Swapping side chains on a nanobody against a bacterial EthD family reductase

The starting design was a 122-residue nanobody, modelled against helices and a neighbouring stretch of strand on a bacterial EthD family reductase. All structures here were computed, and every verdict on binding was a prediction from a modelled interface, with nothing measured.

Target sequence: MATTVVLYDRPDDPEKFDEYYFRVHVPLAGRIPGLTRFVVSDGPVSTTGSTPYHLVAELAFDSAEAMRAGMSSPEGIAATEDVANFAQGVTILTFDERVIQRPTDQSRTE

Starting nanobody: QVQLAESGGGLVQAGGSLRLSCAASGRTDSIFYMGWFRQAPGKERDFVAGINVDDGSTYYADSVKGRFTITRDNYKNTLYLQMDSLKPEDTAVYYCKGGVEIGPLFPFIFVWGQGTLVTVSS

The predicted pose of the binder on its target:
Amino acid sequence: MATTVVLYDRPDDPEKFDEYYFRVHVPLAGRIPGLTRFVVSDGPVSTTGSTPYHLVAELAFDSAEAMRAGMSSPEGIAATEDVANFAQGVTILTFDERVIQRPTDQSRTE
Amino acid sequence: QVQLAESGGGLVQAGGSLRLSCAASGRTDSIFYMGWFRQAPGKERDFVAGINVDDGSTYYADSVKGRFTITRDNYKNTLYLQMDSLKPEDTAVYYCKGGVEIGPLFPFIFVWGQGTLVTVSS
């Protein structure tokens, strides 16, 4: 229902970033209470903007309340603090999700 | 905007006590977390103690458990660190840190004070 998206700027040393990120940061972030989905970009990140991004992470929660509880927990604070150990620039986006019903999702069970 | 100002540092003998203060000003109702960190010369800034403002839960680094006590005065928006049984290895610049909610759906940043020096002599 609620999602945090983390955009990591391209670092000076992408291989060092990846080694630390997957070895240290991912296990820390994975401990955040209430986390229902944790995915990261696979391979290069393309953008039409001028900022080169290296990696995009998505962290999902069942609700805005669950996201606040998880992110304000000791585990959430520790994960956020750890970002300074490997990232040189980061943008964080938070939002509620609205499910858009597609025209092809109409029931055919008659 | 939130600003943090530490005070209470100084020179103390090993085994002695000090009480650090961190006064918060500005949009203090947006603070959800406060904590103390310290940095000895040539070392990284290390966690000392933290408090969740919403529920009052406290957290301590193992190296200070039983010797240091973090408290917060909600009325004055002031964070305290009572430091007892001080050791020479506690010598450092102590920094106050705040977690500050900056918008709806809980985006937040960390803010730091300027630091206060604690010197523990043997």
């Amino acid at each position: 229902m609620a999602t945090t998206v983390v955009l990591y700027d391209r670092p000076d040393d992408p291989e060092k970033f990846d080694e630390y990120y997957f070895r240290v940061h991912v296990p820390l972030a994975g401990r955040i209470p209430g986390l229902t989905r944790f995915v990261v970009s696979d391979g290069p990140v393309s953008t039409t903007g001028s900022t080169p991004y290296h990696l995009v992470a998505e962290l999902a929660f069942d609700s805005a309340e669950a996201m606040r509880a998880g992110m304000s927990s000791p585990e959430g604070i520790a994960a956020t603090e750890d970002v300074a150990n490997f990232a040189q620039g980061v943008t964080i986006l938070t939002f509620d999700e609205r499910v858009i019903q597609r025209p092809t999702d109409q029931s055919r069970t008659e | 905007q939130v600003q943090l100002a530490e005070s209470g540092g100084g020179l103390v003998q090993a085994g002695g006590s000090l009480r650090l203060s961190c006064a918060a000003s500005g949009r203090t109702d947006s603070i959800f977390y406060m904590g103390w960190f310290r940095q000895a010369p040539g070392k990284e800034r290390d966690f000392v103690a933290g408090i969740n403002v919403d529920d009052g839960s406290t957290y301590y680094a193992d190296s200070v458990k039983g010797r240091f006590t973090i408290t917060r005065d909600n009325y004055k928006n002031t964070l305290y660190l009572q430091m007892d049984s001080l050791k020479p290895e506690d010598t450092a610049v102590y920094y106050c840190k705040g977690g500050v909610e900056i918008g709806p759906l809980f985006p937040f940043i960390f803010v730091w004070g300027q630091g206060t020096l604690v010197t523990v002599s043997s």

Numbering runs sequentially along each chain, with no antibody scheme. CDR3 supplied most of the contacts. Its F106, F108 and F110 lay across the target's helices, between them covering R68, M71, S72, I77, T80 and E81. Its L105 reached the strand, making a backbone hydrogen bond to target T94 and leaning on T94 and F95. In CDR1, F32 met target S72 and Y33 met target I77. In CDR2, N52 hydrogen-bonded to the backbone of target S72, and Y59 rested on target P74. Salt bridges joined the binder's D54 and E101 to target R68, and the binder's K97 to target E81.

All swaps were in the nanobody. Each step was built on and compared with the incumbent, the best design up to that point, and swaps were carried forward only when they beat it.

Step 1. Following E101D, the nanobody was predicted to bind far less tightly. E101 in CDR3 had formed a salt bridge with target R68, and with aspartate there the model found no reliable placement for the binder. The charge was unchanged, so the likely problem was reach, aspartate being one methylene shorter.

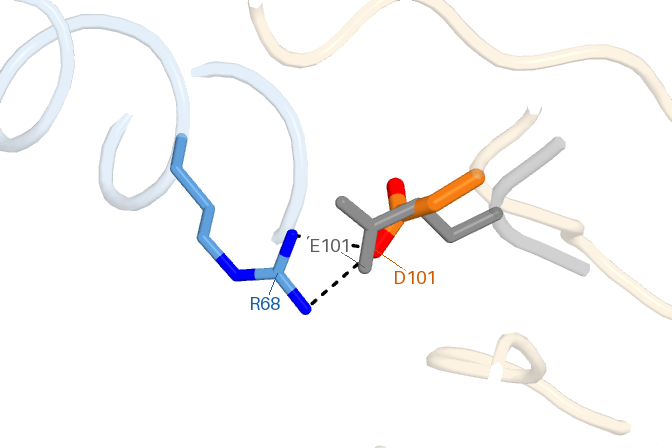
E101D beside target R68, with the old side chain in gray, the new one in orange and target residues in blue. The close-ups each come from a single predicted structure, whose polar contacts are dashed; some don't hold up in repeat predictions, and the text doesn't count them.

Step 2. The binder bearing F32L fell far short of the incumbent in predicted binding. F32 in CDR1 had rested against target S72, and the leucine variant could not be docked with confidence. Leucine is still hydrophobic, but the broad, flat ring may have been needed to cover the helix or to support the binder's own loops.

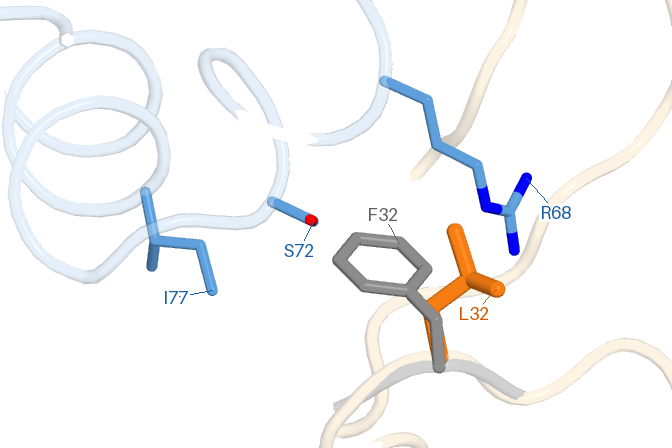
F32L laid onto the earlier design's pose, with target R68, S72 and I77.

Step 3. With I102E+P107A in place, the incumbent was predicted to remain much the better binder. In CDR3, I102 had made no consistent target contact and P107 had only grazed target T94, yet the variant's pose became uncertain. Those contacts did not explain the loss. A new charge or a looser backbone could have disturbed the loop, but the two swaps were not separated.

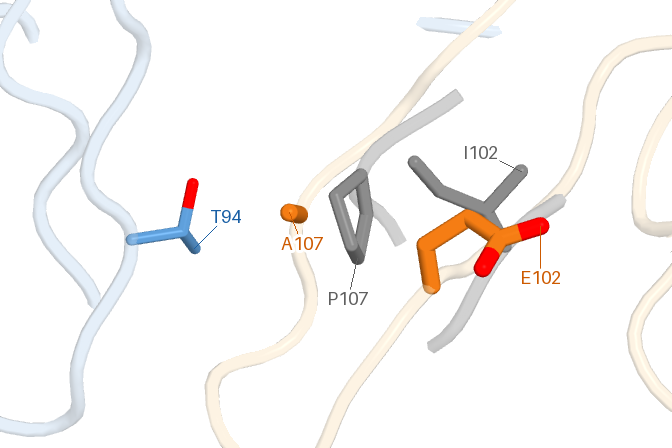
I102E+P107A, shown with target T94.

Step 4. After L105F, the nanobody was expected to bind about as tightly as the incumbent, so leucine stayed. Phenylalanine kept the backbone hydrogen bond to target T94 and the contacts with T94 and F95, and it extended to D96. There was evidently room for a ring beside the strand, but the extra contact brought no clear benefit.

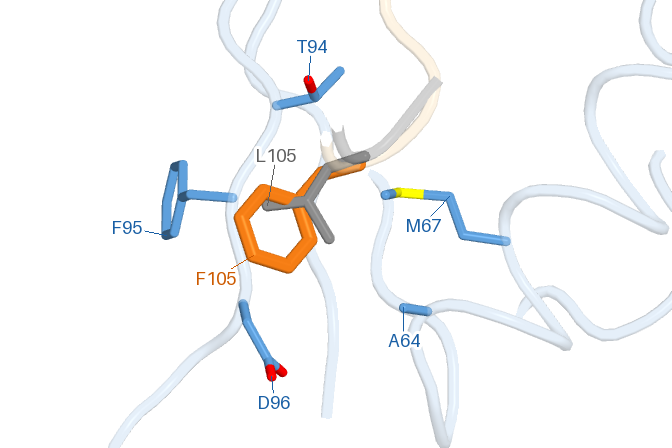
L105F beside target A64, M67, T94, F95 and D96.

Step 5. The binder bearing Y59W outperformed the incumbent in the prediction and took its place. Tyrosine at this CDR2 position had touched only target P74, whereas tryptophan spanned P74 and I77. The larger indole probably covered more of this nonpolar patch, and aromatic faces sit well against proline rings. The gain came even though the binder's F108 lost contact with target M71.

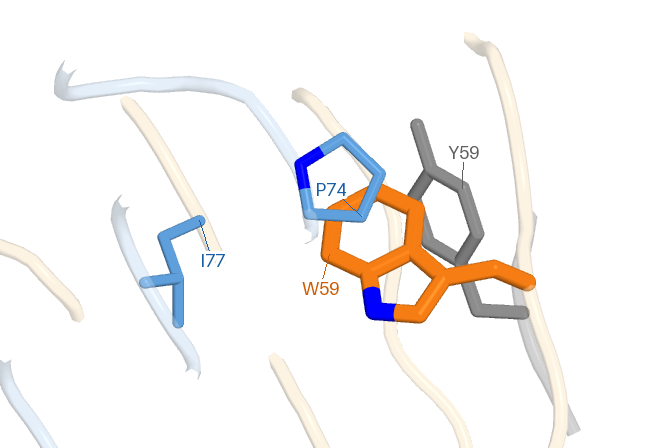
Y59W beside target P74 and I77.

Step 6. Against L105F+F110Y, the incumbent was predicted to be by far the better binder. L105 had held the target strand, and F110 in CDR3 had lain across target I77, T80 and E81. The double variant gave no trustworthy pose. Since L105F alone had been neutral in the starting design, suspicion fell on the tyrosine, though this step could not prove it.

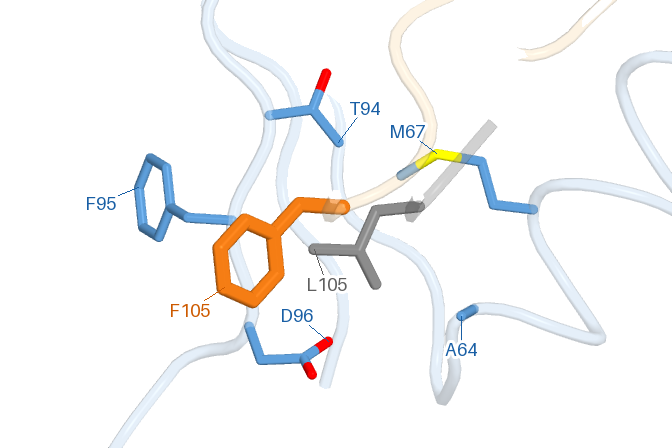
L105F from the double swap, with target A64, M67, T94, F95 and D96.

Step 7. Following F108L, predicted binding weakened sharply. In the incumbent, this CDR3 ring sat against target T80, and with leucine the model no longer settled on a binding mode. That was a large effect for so modest a contact, suggesting that the ring also filled space between the helix and the rest of CDR3.

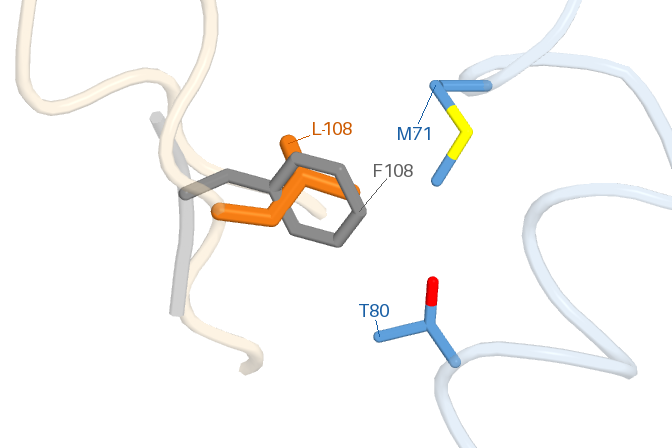
F108L beside target M71 and T80.

Step 8. The binder bearing F110Y alone badly underperformed the incumbent in the model. Tyrosine still touched target I77 and T80 and added a hydrogen bond to T80, but it lost E81. Elsewhere, L105 stopped leaning on target T94 and F106 left target S72, while F108 regained target M71. Fitting in the hydroxyl apparently shifted the loop at a cost the new bond could not repay. This swap could also have accounted for step 6.

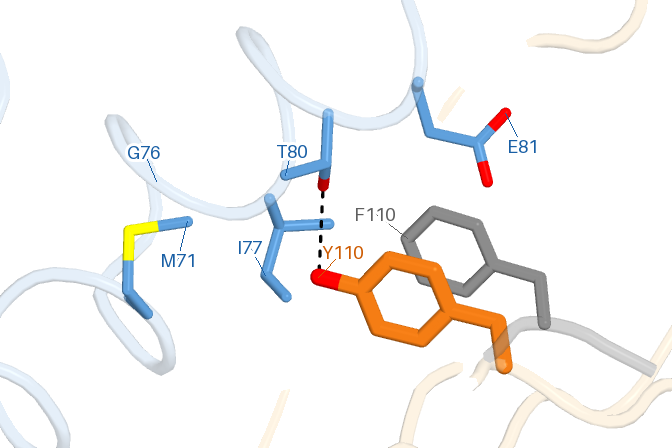
F110Y among target M71, G76, I77, T80 and E81.

Step 9. With Y33M+K97R, the incumbent was expected to stay well ahead. Y33 had contacted target I77, and K97 in CDR3 had lain against target E81 and formed a salt bridge with it. The variant had no dependable pose. Arginine preserved the charge while methionine gave up a rigid ring, making Y33M the more plausible cause, but neither was tried alone.

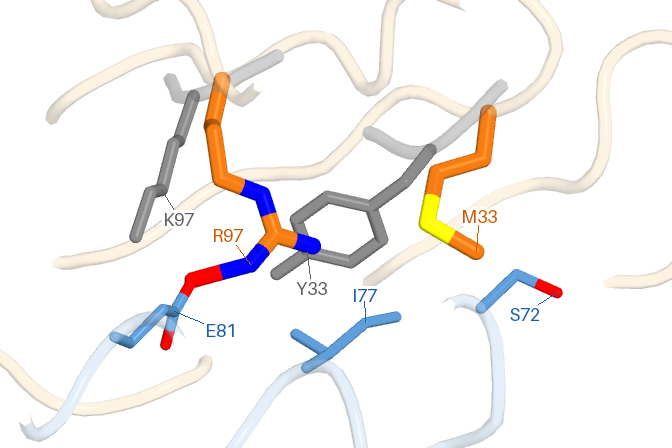
Y33M+K97R, shown with target S72, I77 and E81.

Step 10. Following F108H, the nanobody was predicted to bind much more weakly. The phenylalanine's contact with target T80 gave way to a complex the model could not place with confidence. Histidine is aromatic but smaller and more polar. Together with the leucine result, this suggested that the site needed both the size and the nonpolar face of phenylalanine.

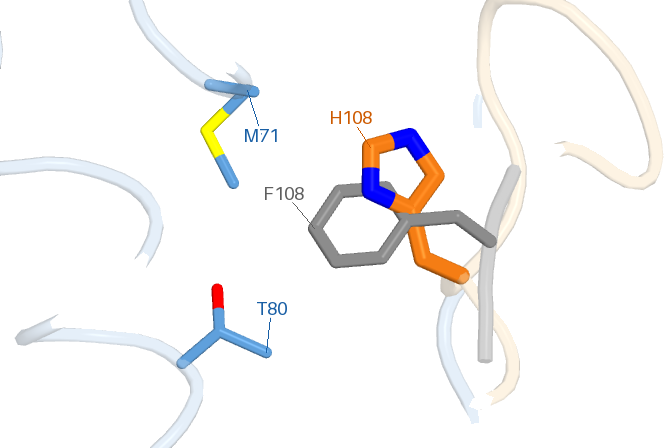
F108H laid onto the earlier design's pose, with target M71 and T80.

Step 11. The binder bearing D54E performed much like the incumbent in the prediction, and aspartate was retained. D54 in CDR2 had formed a salt bridge with target R68, whereas the longer glutamate only brushed it. This bridge therefore seemed less important than the one from E101, where a change in length had been very costly.

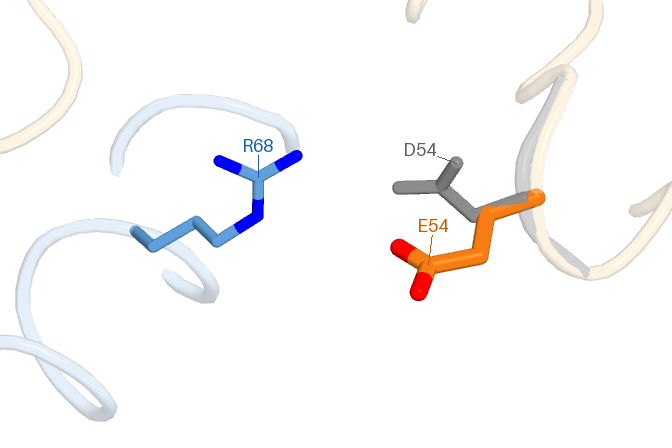
D54E beside target R68.

Step 12. Against I102E+P107I, the incumbent was predicted to remain the better binder. Where proline had scarcely reached target T94, isoleucine contacted both I92 and T94. L105 also gained target D96, and F108 regained target M71, so the added contacts did not explain the decline. E102, like the isoleucine it replaced, had no steady partner on the target. Its charge or the β-branched residue at 107 may have strained the loop.

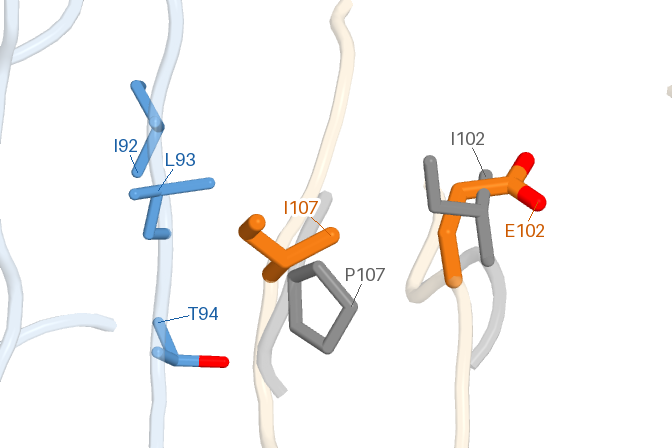
I102E+P107I, shown with target I92, L93 and T94.

Step 13. Following E101P, the nanobody was expected to bind far less tightly. Proline removed the acid that had paired with target R68, and no convincing pose remained. It also restricts the backbone, so the shape of CDR3 may have suffered too. Both swaps at 101 were consistent with a need for a full-length glutamate.

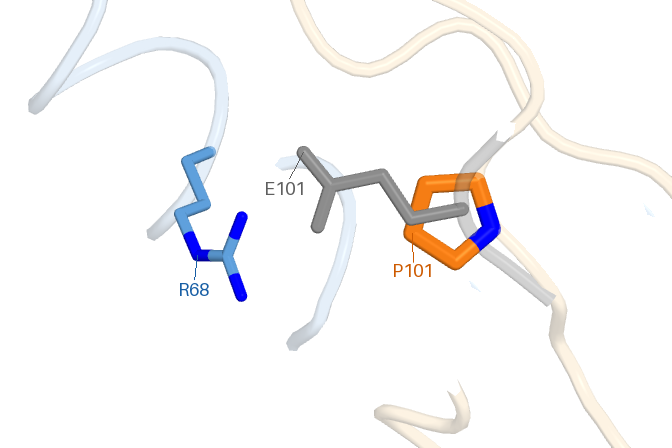
E101P beside target R68.

Step 14. The binder bearing W59Y+F106I trailed the incumbent by a wide predicted margin. W59 had covered target P74 and I77, and F106 had lain against target R68, M71 and S72. The variant could not be placed reliably. Reverting to Y59 gave up the gain of step 5, but the starting design had docked with that tyrosine, so the lost pose pointed to F106I. A short, branched side chain probably could not span the same surface.

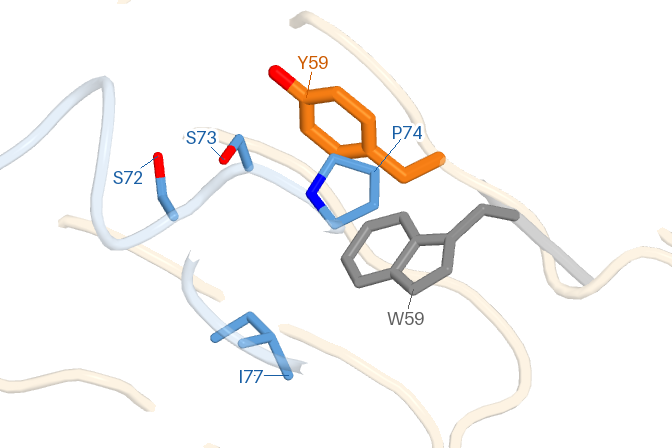
W59Y from the double swap, with target S72, S73, P74 and I77.

Step 15. With P107L, the incumbent was predicted to be outperformed, and this variant replaced it. Proline's glancing touch on target T94 became a hydrophobic contact between leucine and target I92, and F108 recovered target M71. Leucine plausibly had the reach to use this nonpolar spot on the strand. Isoleucine had also reached I92 in step 12 without a gain, but it differed in branching and had come with I102E.

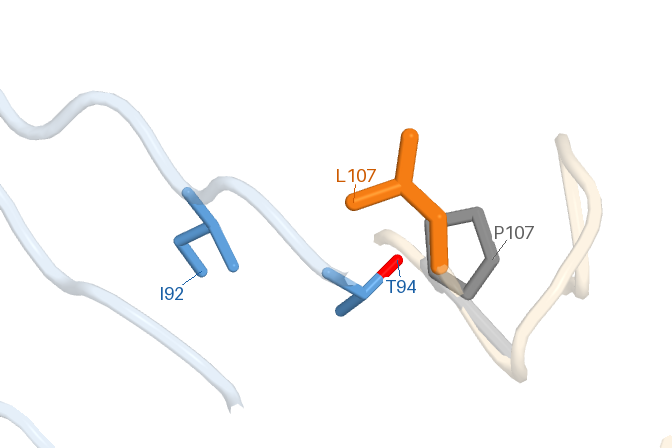
P107L beside target I92 and T94.

Step 16. Following K97R+L105N, the nanobody was predicted to bind more tightly, and it became the incumbent. Arginine kept the salt bridge to target E81 without lying against it as lysine had. Asparagine kept the backbone hydrogen bond to target T94 and the contacts with T94 and F95, but dropped the one that L105 had by then made with D96. These contacts did not account for the gain. Better charge pairing or a polar residue better suited to the strand could have helped, and neither swap could be credited alone.

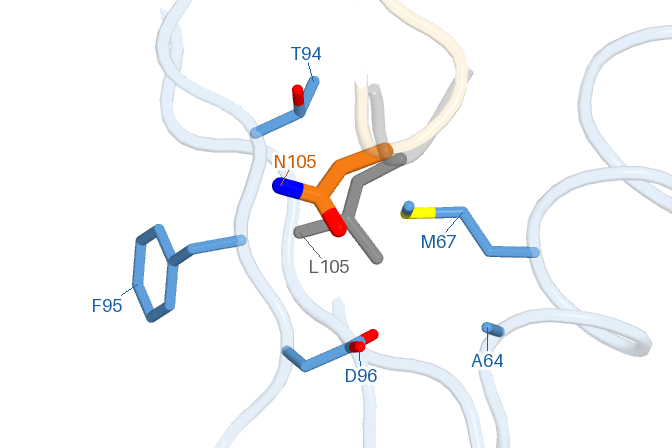
L105N from the double swap, with target A64, M67, T94, F95 and D96.

Step 17. The binder bearing N105S+F106E did far worse than the incumbent in the model. N105 had held target T94 and F95, and F106 had covered target R68, M71 and S72. With both replaced, the pose was uncertain. Glutamate might have paired with R68, but it would also have put a charge against nonpolar M71, near two other binder acids. That seemed the likelier problem, although serine's share was unknown.

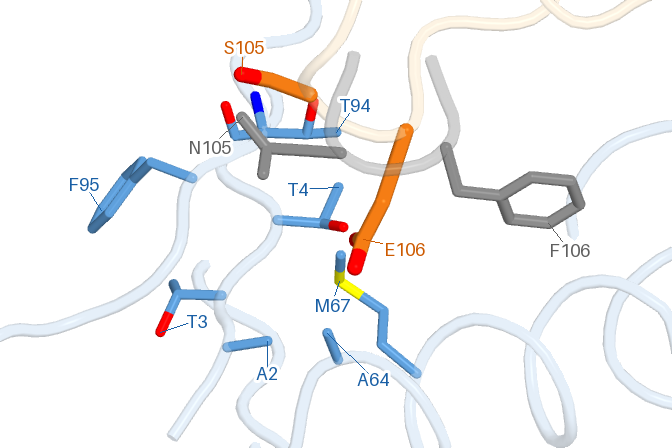
N105S+F106E laid onto the earlier design's pose, with target A2, T3, T4, A64, M67, T94 and F95.

Step 18. Against F106M, the incumbent was predicted to be much the stronger binder. Methionine kept contact with target R68 and picked up M67, but let go of M71 and S72. A flexible hydrophobic chain apparently could not stand in for the flat ring on this helix, in line with the earlier variants that had lost F106.

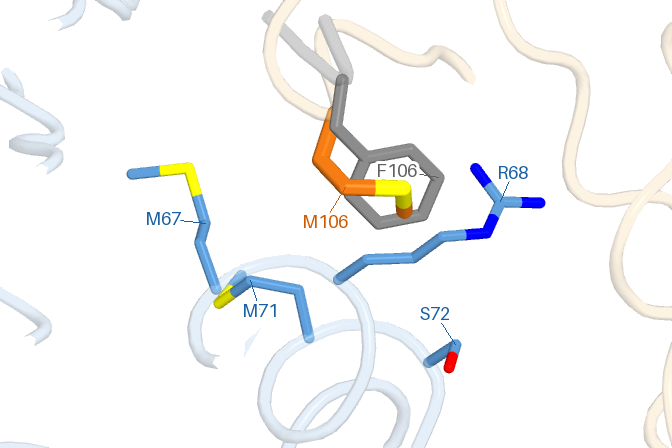
F106M among target M67, R68, M71 and S72.

Step 19. Following Y33I+L107I, predicted binding dropped steeply. Y33 had contacted target I77 and L107 had contacted target I92, and the variant yielded no credible pose. Isoleucine at 107 had allowed docking in step 12, while both variants lacking Y33 lost their pose. That hinted at a need for the tyrosine, though it was never swapped on its own.

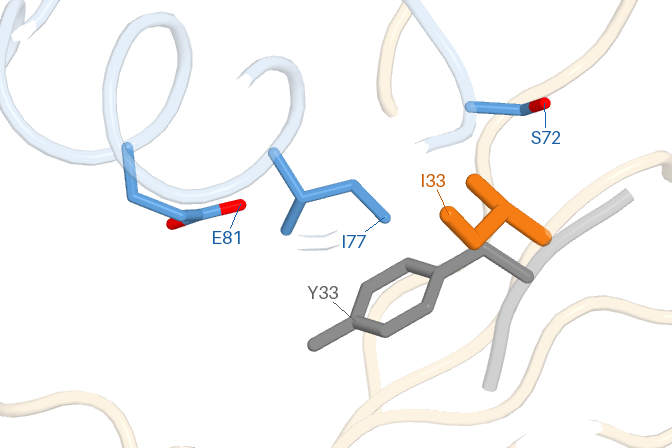
Y33I from the double swap, with target S72, I77 and E81.

The best design overall came from step 16 and carried Y59W+K97R+L105N+P107L. It was predicted to bind far better than the start, with a confidently modelled interface.

Final nanobody: QVQLAESGGGLVQAGGSLRLSCAASGRTDSIFYMGWFRQAPGKERDFVAGINVDDGSTWYADSVKGRFTITRDNYKNTLYLQMDSLKPEDTAVYYCRGGVEIGPNFLFIFVWGQGTLVTVSS

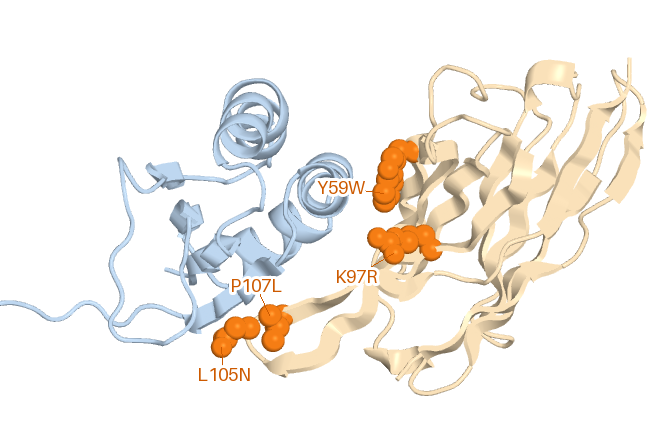
The final complex, with the target in pale blue, the binder in pale orange and the side chains that differ from the start as orange spheres.

On the target's helices, the predictions favored a cover of aromatic rings. The binder's F106 lay over R68, M71 and S72, its F108 over M71 and T80, its F110 over I77, T80 and E81, and its F32 over S72 and I77. Every replacement tried at these positions fared much worse, even the addition of a hydroxyl. Y33 against target I77 also looked worth keeping, on less direct evidence. The two gains traceable to single swaps came from larger hydrophobic side chains: tryptophan at 59 over target P74 and I77, and leucine at 107 against target I92.

Among the charges, the predictions favored glutamate at 101 for target R68, while position 54 accepted either acid. Target E81 was paired with a base at 97, arginine in the best design. Along the strand, the backbone of binder residue 105 bonded to target T94 with leucine, phenylalanine or asparagine in place, so that side chain had some freedom.

The changes to avoid, by these predictions, were shrinking the interface phenylalanines or making them polar, shortening or removing the acid at 101, and possibly putting a charge at 102. An added contact or hydrogen bond was not enough by itself, and the predictions favored swaps that left the aromatic cover in place.